# Substitutions in a minibinder against a Thiomonas thioredoxin fold protein

An arginine in a target loop stood out at the binding site, where it met the backbone of the 65-residue starting minibinder. The target was a thioredoxin fold domain-containing protein from Thiomonas, possibly a single domain of it. All structures and outcomes here came from computation, and none was measured experimentally.

Target sequence: MLSLTAGVAWAETPLPPVQNLQQSALQAAAKDQPLIVMFSLPNCPFCEKLRRTQYQFMAKEGYVVQQIEITSRTPVTGFDGKPTTGVQLARQFGIRLAPTVLFFGPGGKEIGERITGAPTADFYGAFIDRALKESAQALKAKPGAA

Starting binder: MDVEIIKIDGNTVRAKTSDGYYWEISPDLDDDDFLYFQYDDDDDDLYLVIVKDDEEKFYKFKKIQ

Predicted complex (target, then binder):
């Protein structure tokens, strides 16, 4: 593989947009993994940087990684099976800064420590590793009410 | 360049860039405002972008030290 830029238009590698949080959280839990959601904004350079350098590869490795546009008013299915929107989810989870990445179990329970902003690359992987470890531990404990 | 948010306390936002510098700004924040960072390598300037509805407003950080 000598070059990846073979004269095609610049390809973006976006994360799949959230469509159904309830289903996605169950899909991830079936693999003993959290649902990983990046809350993003359209013009956010650090959001794109994290998608390009980190989260697209986690998605390719089999993690369930999706994104929510914080200002979106397009309906999606929430964790309770009811319609919601990106802006409503951002408010529900107290998110103001993009990017913010949350680690969800079934029912929308936060099972790993959220990552706010874009910490230095030297430590960003450690934040992810810690959140994944916390999530796996939480999923092993029989979930009660969220 | 990477940017770590250190603290949002009332109207004060503090950040650290991966080159070791600290930055501070005290914009007029509404609780409903959404935020992101933009760093300009050419001018070594850090901006807080405040998003309200569909409108973006750019506020330049002051480098501390």
């Amino acid at each position: 593989m000598l070059s990846l830029t073979a004269g095609v238009a610049w390809a973006e590698t976006p994360l799949p947009p959230v469509q159904n949080l309830q289903q996605s959280a169950l899909q991830a839990a079936a693999k003993d993994q959290p649902l990983i959601v990046m809350f993003s904004l359209p013009n956010c350079p650090f959001c794109e940087k994290l998608r390009r350098t980190q989260y697209q590869f986690m998605a390719k490795e089999g993690y369930v990684v999706q994104q929510i546009e914080i200002t979106s008013r397009t309906p999606v299915t929430g964790f309770d099976g009811k319609p919601t929107t990106g802006v409503q989810l951002a408010r529900q989870f107290g998110i103001r800064l993009a990017p913010t990445v949350l680690f969800f179990g079934p029912g929308g329970k936060e099972i790993g420590e959220r990552i706010t902003g874009a910490p230095t690359a030297d430590f960003y992987g450690a934040f992810i590793d810690r959140a994944l470890k916390e999530s796996a531990q939480a999923l092993k404990a029989k979930p009660g009410a969220a | 360049m990477d940017v770590e948010i250190i603290k949002i306390d009332g109207n004060t936002v503090r950040a650290k860039t991966s080159d070791g510098y600290y930055w501070e700004i005290s914009p007029d924040l509404d609780d409903d405002d959404f935020l992101y960072f933009q760093y300009d390598d050419d001018d070594d300037d850090l901006y807080l972008v405040i998003v309200k509805d569909d409108e973006e407003k750019f506020y330049k950080f002051k480098k501390i030290q």

Binder strand 4 ran along the target loop carrying that arginine, R96, while strand 1 lay near target F46, L97 and T120. Each mutant was made from the running best and compared with it. Substitutions always refer to the binder.

## 1. I5P

With I5P, predicted binding went up. In strand 1, isoleucine had rested against target L97. Proline kept that contact and added target T116 and G117, while binder I8 also reached L97. The compact ring probably fitted this surface more closely, and the mutant became the running best.

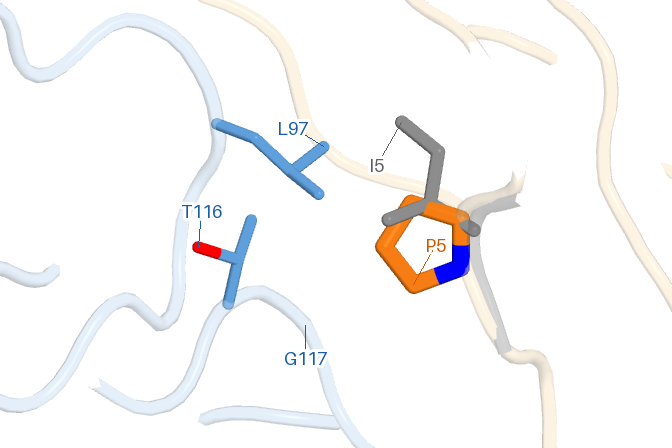
I5P beside target L97, T116 and G117, with the old side chain gray, the new one orange and target residues blue. In every panel, a dashed line is a polar contact in that particular model; only those that persist from model to model count as bonds in the text.

## 2. M1D+D2I+D33A+L35V

What M1D+D2I+D33A+L35V did was sharply reduce predicted binding. Binder D2 had formed a salt bridge with target K49 and a hydrogen bond to the A121 backbone, and isoleucine could make neither. Position 1 remained marginal, and A33 and V35 kept their backbone bonds, but binder P5 and I8 left target L97. No single substitution could be blamed.

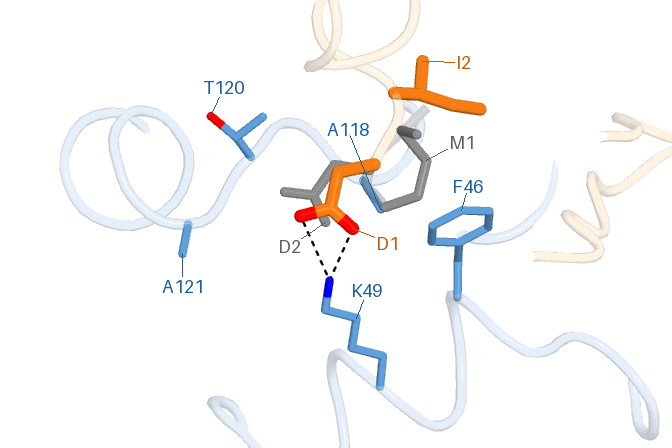
D2I and M1D near target F46, K49, A118, T120 and A121, with the old binder laid onto the new pose.

## 3. F34I+L35Y

Introducing F34I+L35Y decreased predicted affinity. In strand 4, F34 had lain against target I70, T71, V87 and A90. Isoleucine kept only I70 of these, touching L41 and R96 instead. Binder Y35 retained the backbone bonds and added contact with target R96, while binder I8 lost L97. Isoleucine may have filled the phenyl ring's space poorly, although it was not tested alone.

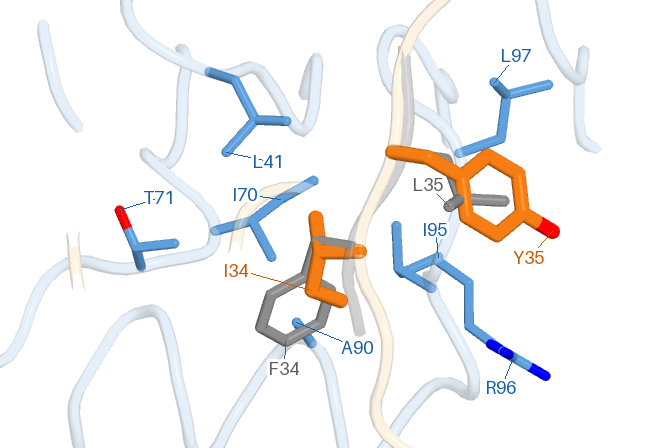
F34I and L35Y among target L41, I70, T71, A90, I95, R96 and L97.

## 4. D2F+P5A+D33L+F34I

D2F+P5A+D33L+F34I was predicted to be a large setback. It replaced the binder's salt-bridging aspartate, the proline against target L97, a loop residue bonded to target R96 and the ring beside target I70. The complex could not be modelled reliably, so no new contacts could be assigned.

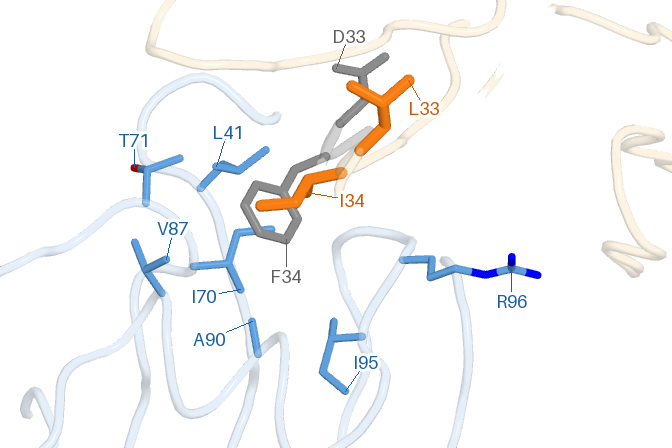
F34I and D33L with target L41, I70, T71, V87, A90, I95 and R96.

## 5. D33W

With D33W, predicted binding fell steeply. The backbone of binder loop residue D33 had hydrogen-bonded to target R96, whereas tryptophan only leaned against the arginine. A new salt bridge between binder D53 and target R73 did not compensate. The bulky indole may have disturbed the loop geometry needed for the backbone bond.

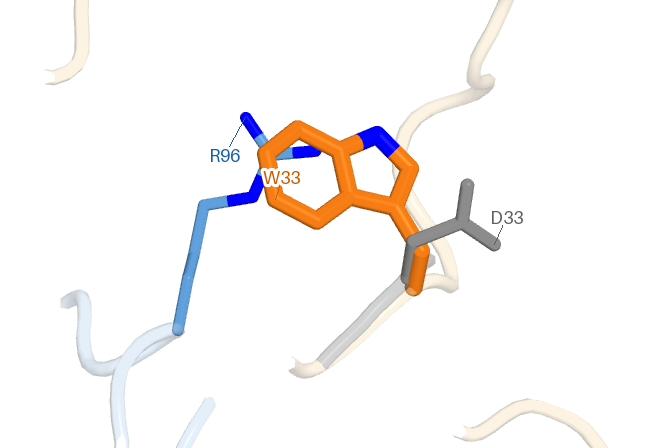
D33W beside target R96.

## 6. L35W+E56W

The effect of L35W+E56W was to reduce predicted binding. Binder W35 preserved leucine's backbone bonds to target R96 and A98 and its contact with L97. In strand 6, W56 traded glutamate's hydrogen bond to target N43 for contact with P42. Binder F34 gained target I95 but lost T71, P5 lost T116 and I8 lost L97, suggesting that the added bulk unsettled neighbouring residues.

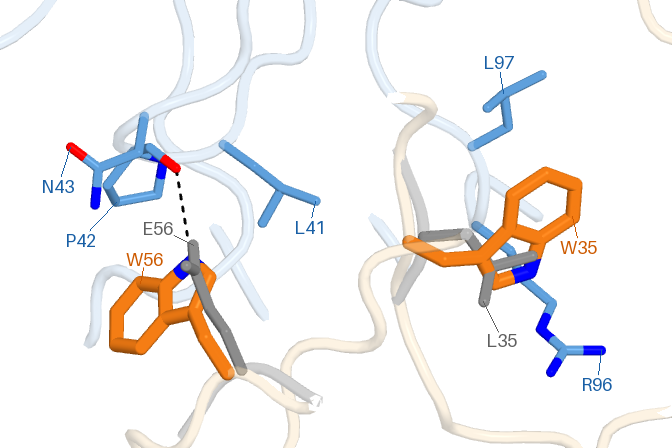
L35W and E56W with target L41, P42, N43, R96 and L97.

## 7. S18Y+D54A

Introducing S18Y+D54A lowered predicted affinity. These binder loop residues had only grazed target T120 and T71, respectively. Tyrosine settled against T120, alanine made no lasting contact, and binder D2 lost its hydrogen bond to the target A121 backbone. The ring may have crowded strand 1, but its effect was not separated from that of D54A.

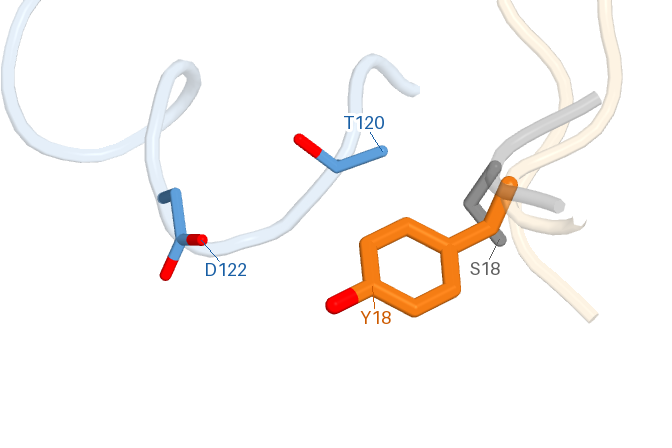
S18Y near target T120 and D122.

## 8. D2N+D33A

D2N+D33A was predicted to be an improvement. Neutral N2 gave up aspartate's salt bridge to target K49 and its contacts with T120 and A121, instead touching A118 and hydrogen-bonding to the P119 backbone. Binder E4 gained hydrogen bonds to target T120 and the M1 backbone bonded to K49, although P5 lost G117.

Binder A33 kept the backbone bond to target R96, which needed no carboxylate. The rearranged strand 1 was a plausible source of the gain, though neither substitution was tested alone. Both entered the running best.

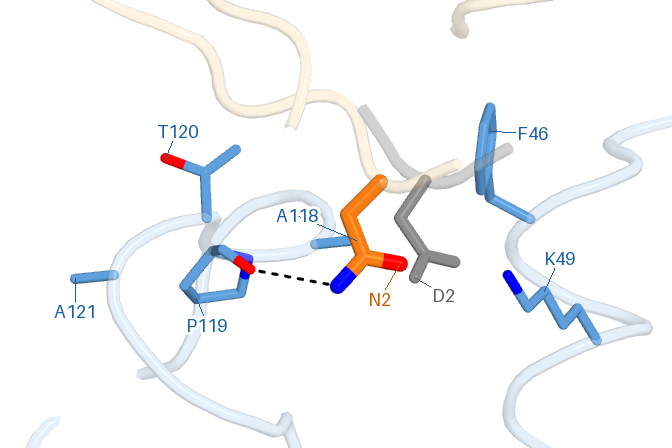
D2N among target F46, K49, A118, P119, T120 and A121.

## 9. P5Y

With P5Y, predicted binding dropped sharply. Proline had sat against target L97 and T116, but tyrosine found no stable contact. Binder N2 also lost target A118, and E4 lost P119 and its bond to the T120 backbone. The large ring probably did not fit, loosening this stretch of strand 1.

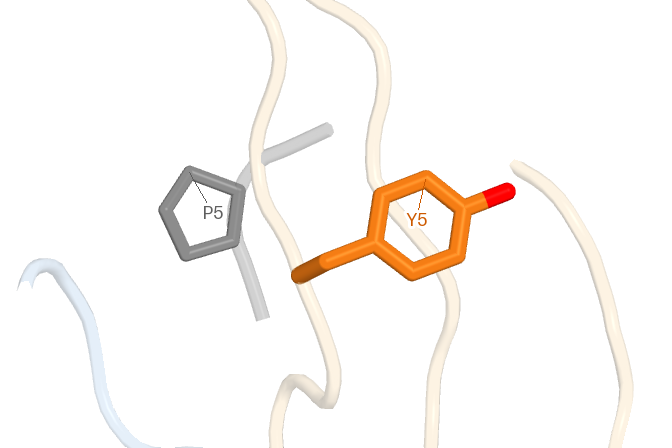
P5Y with the old binder laid onto the new pose and no target residue close enough to draw.

## 10. M1Q+G10N+D30P+Q38D

What M1Q+G10N+D30P+Q38D did was boost predicted binding. Binder loop residue N10 hydrogen-bonded to target R96, where glycine had made no lasting contact. Binder P30 kept the backbone bond to R96, perhaps stiffening its loop, and D38 stayed against target P45. Binder Q1 lost the backbone bond to target K49.

Elsewhere, binder N2 gained target T120 and A121, while E4 lost its bonds to T120 and L29 its contact with R96. The new amide suited an arginine partner, but credit could not be divided. All four substitutions joined the running best.

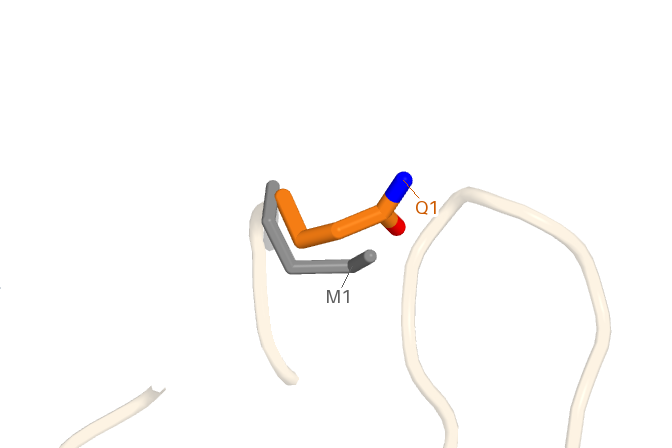
M1Q, with no target residue close enough to draw.

## 11. N10I+D32E+Y36F+E56A

Introducing N10I+D32E+Y36F+E56A greatly decreased predicted affinity. Binder I10 lost the hydrogen bond to target R96. Binder F36 kept tyrosine's contacts with target L41, N43, C44, P45 and A98, but lacked the hydroxyl to bond to the N43 backbone, and A56 also lost its bond to N43. Binder E32 exchanged a backbone bond to target R91 for a salt bridge, which apparently could not offset these losses.

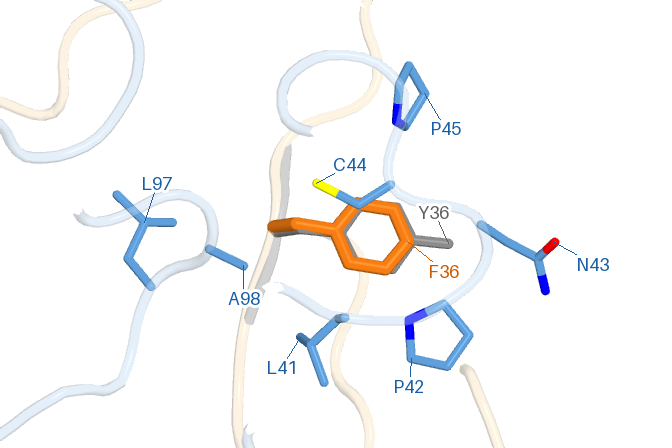
Y36F among target L41, P42, N43, C44, P45, L97 and A98.

## 12. V3I+L35M

V3I+L35M was likely a setback for predicted binding. Like valine, binder I3 touched target F46 and paired with the A118 backbone. Binder M35 retained leucine's interactions and added contact with target R96, while F34 lost target L41. These small changes did not clearly explain the decline.

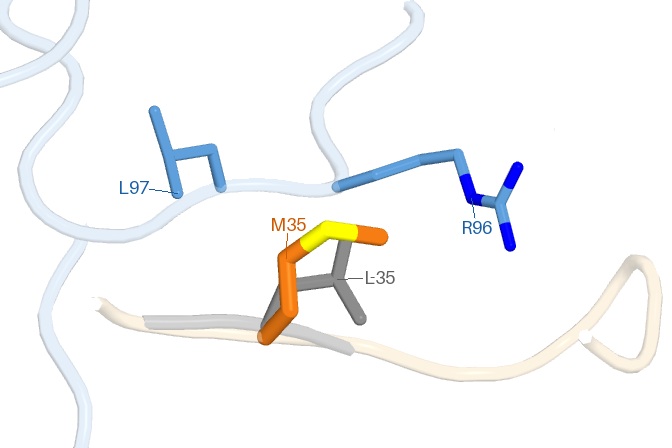
L35M beside target R96 and L97.

## 13. Q1M+N2D+N10G+L35Y

With Q1M+N2D+N10G+L35Y, predicted binding went far down. Binder M1 stayed peripheral, and D2 recovered the salt bridge to target K49 but lost A118 and the bond to the P119 backbone. Binder G10 lost the bond to target R96, which Y35 now touched. Binder I8 and Y39 left target L97 and F46, respectively. The reversions could not be separated from the added bulk at position 35.

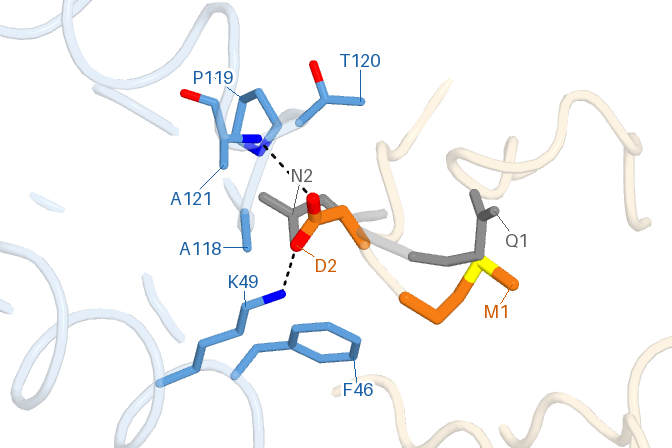
N2D and Q1M with target F46, K49, A118, P119, T120 and A121.

## 14. L35F

L35F on its own reduced predicted binding. Phenylalanine kept leucine's backbone bonds to target R96 and A98 and its contact with L97, and additionally touched R96. Binder D31 gained a backbone bond to R96, while F34 exchanged target L41 for I95. The contacts gave no clear cause, though leucine's shape may have suited the paired backbones better.

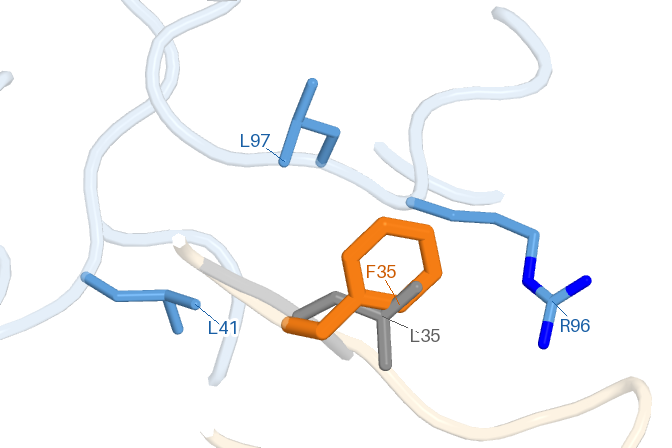
L35F with target L41, R96 and L97.

## 15. F34Y+Y36R+F37H+E56R

Introducing F34Y+Y36R+F37H+E56R greatly lowered predicted affinity. No dependable binding arrangement emerged. The binder's original rings had covered target I70, P45, F46 and L97, and E56 had bonded to target N43. More polar or positively charged replacements probably suited this largely nonpolar surface poorly.

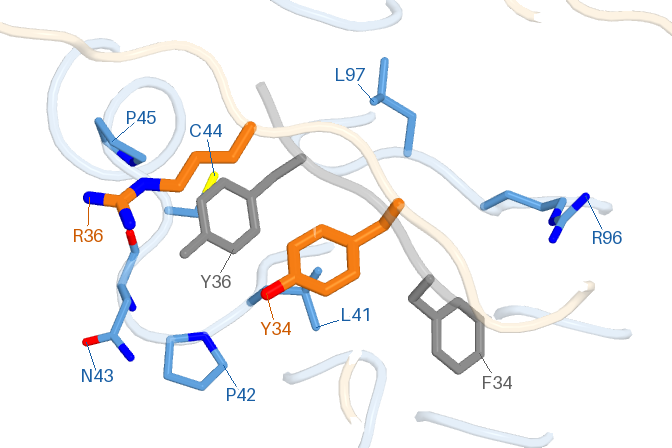
F34Y and Y36R near target L41, P42, N43, C44, P45, R96 and L97, with the mutant laid onto the earlier design's pose.

## 16. P5S+L29E+A33Q+L35F

P5S+L29E+A33Q+L35F was predicted to be a setback. Binder S5 lost proline's contacts with target L97 and T116, although I6 reached L97. Binder N2 lost target A118 and A121, and V3 lost its backbone pairing with A118. Binder E29 no longer brushed target R96, while Q33 and F35 kept their backbone bonds. Strand 1 appeared looser, but L35F had already been unfavorable alone.

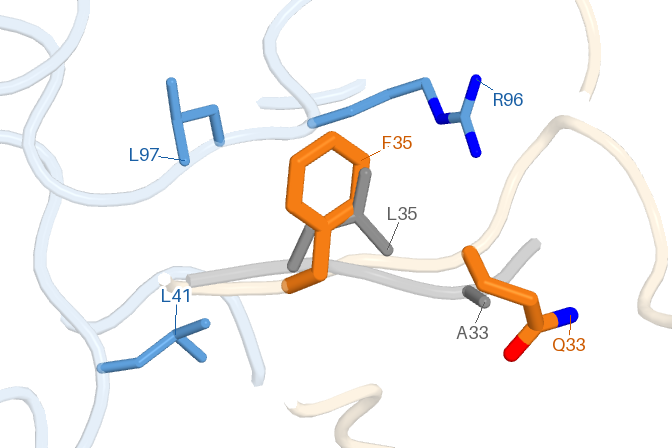
L35F and A33Q with target L41, R96 and L97.

## 17. N2S+V3Y+N10W+F37L

With N2S+V3Y+N10W+F37L, predicted binding fell markedly. The binder shifted, and positions 2, 3 and 10 all lost their hold on the target, including bonds to P119, A118 and R96, respectively. Binder L37 kept target F46 but lost L97, which P5 and I8 also left. New contacts from binder D19, Y21 and W23 apparently did not replace those of strand 1.

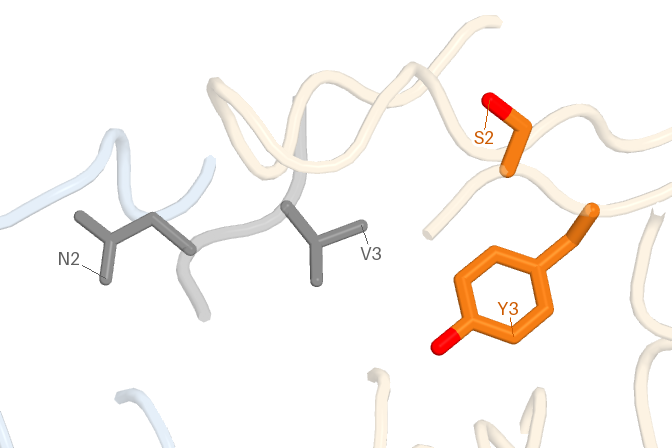
N2S and V3Y with the old binder laid onto the new pose and no target residue close enough to draw.

## 18. F34L+F37L+D38M+E56D

The effect of F34L+F37L+D38M+E56D was a large reduction in predicted binding. Binder L34 kept target I70 and T71 but lost L41, A90, R91 and R96, and the backbone bonds from binder D32 and A33 to those arginines disappeared. Binder L37 and M38 retained their predecessors' contacts, whereas the shorter D56 no longer reached target N43. Lost reach at positions 34 and 56 was a plausible cause, though neither was isolated.

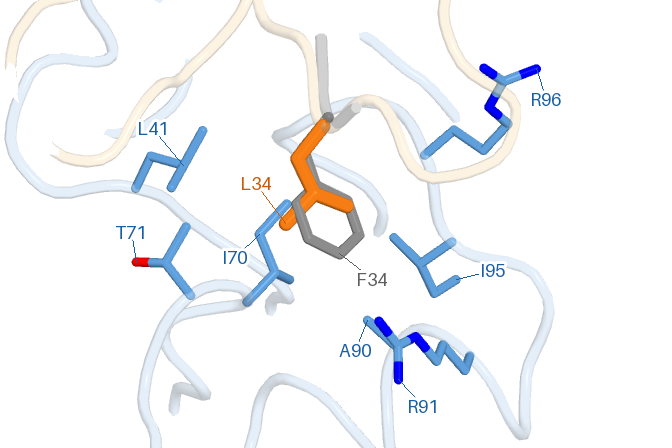
F34L among target L41, I70, T71, A90, R91, I95 and R96.

## The best design and what the target favored

The best design overall was mutant 10, which differed from the start by M1Q+D2N+I5P+G10N+D30P+D33A+Q38D. It was predicted to bind far better than the starting binder, with a confidently modelled interface.

Final binder: QNVEPIKIDNNTVRAKTSDGYYWEISPDLPDDAFLYFDYDDDDDDLYLVIVKDDEEKFYKFKKIQ

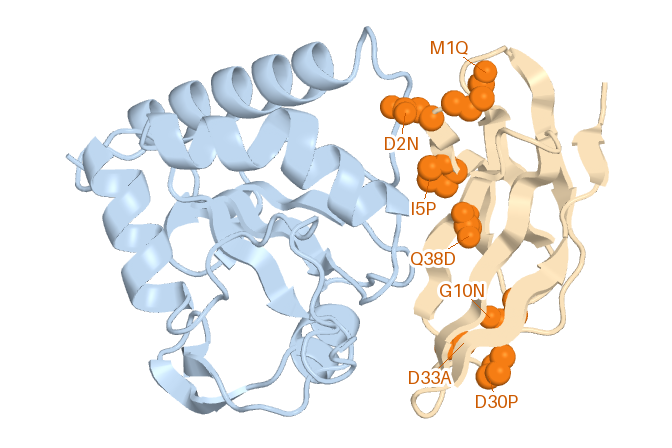
The final complex, with the target pale blue, the binder pale orange and side chains that differ from the start as orange spheres.

The predictions favored a strand 4 that paired with the backbone of target R96 and A98 through binder L35, flanked by aromatic residues. Binder F34 covered the surface around target I70 and A90, Y36 lay over target L41 and N43 to P45, and F37 spanned target F46 and L97. Binder Y36 and E56 supplied hydrogen bonds to target N43. Support for the rings and for E56 came only from combined substitutions.

In strand 1, the predictions favored compact residues: proline at position 5 against target L97 and T116, valine at 3 paired with A118, and neutral asparagine at 2 beside P119. Target R96 was met by the binder backbone at 30 and 33 and by asparagine at 10. The asparagines, P30 and A33 were adopted only in groups.

The clearest things to avoid were tyrosine at binder position 5, tryptophan at 33 and phenylalanine at 35, each unfavorable alone. Every mutant that replaced F34 or L35 fared worse, and added salt bridges rescued none of the mutants that gained them. Overall, the predictions favored a close fit that preserved backbone hydrogen bonds over extra side-chain bulk.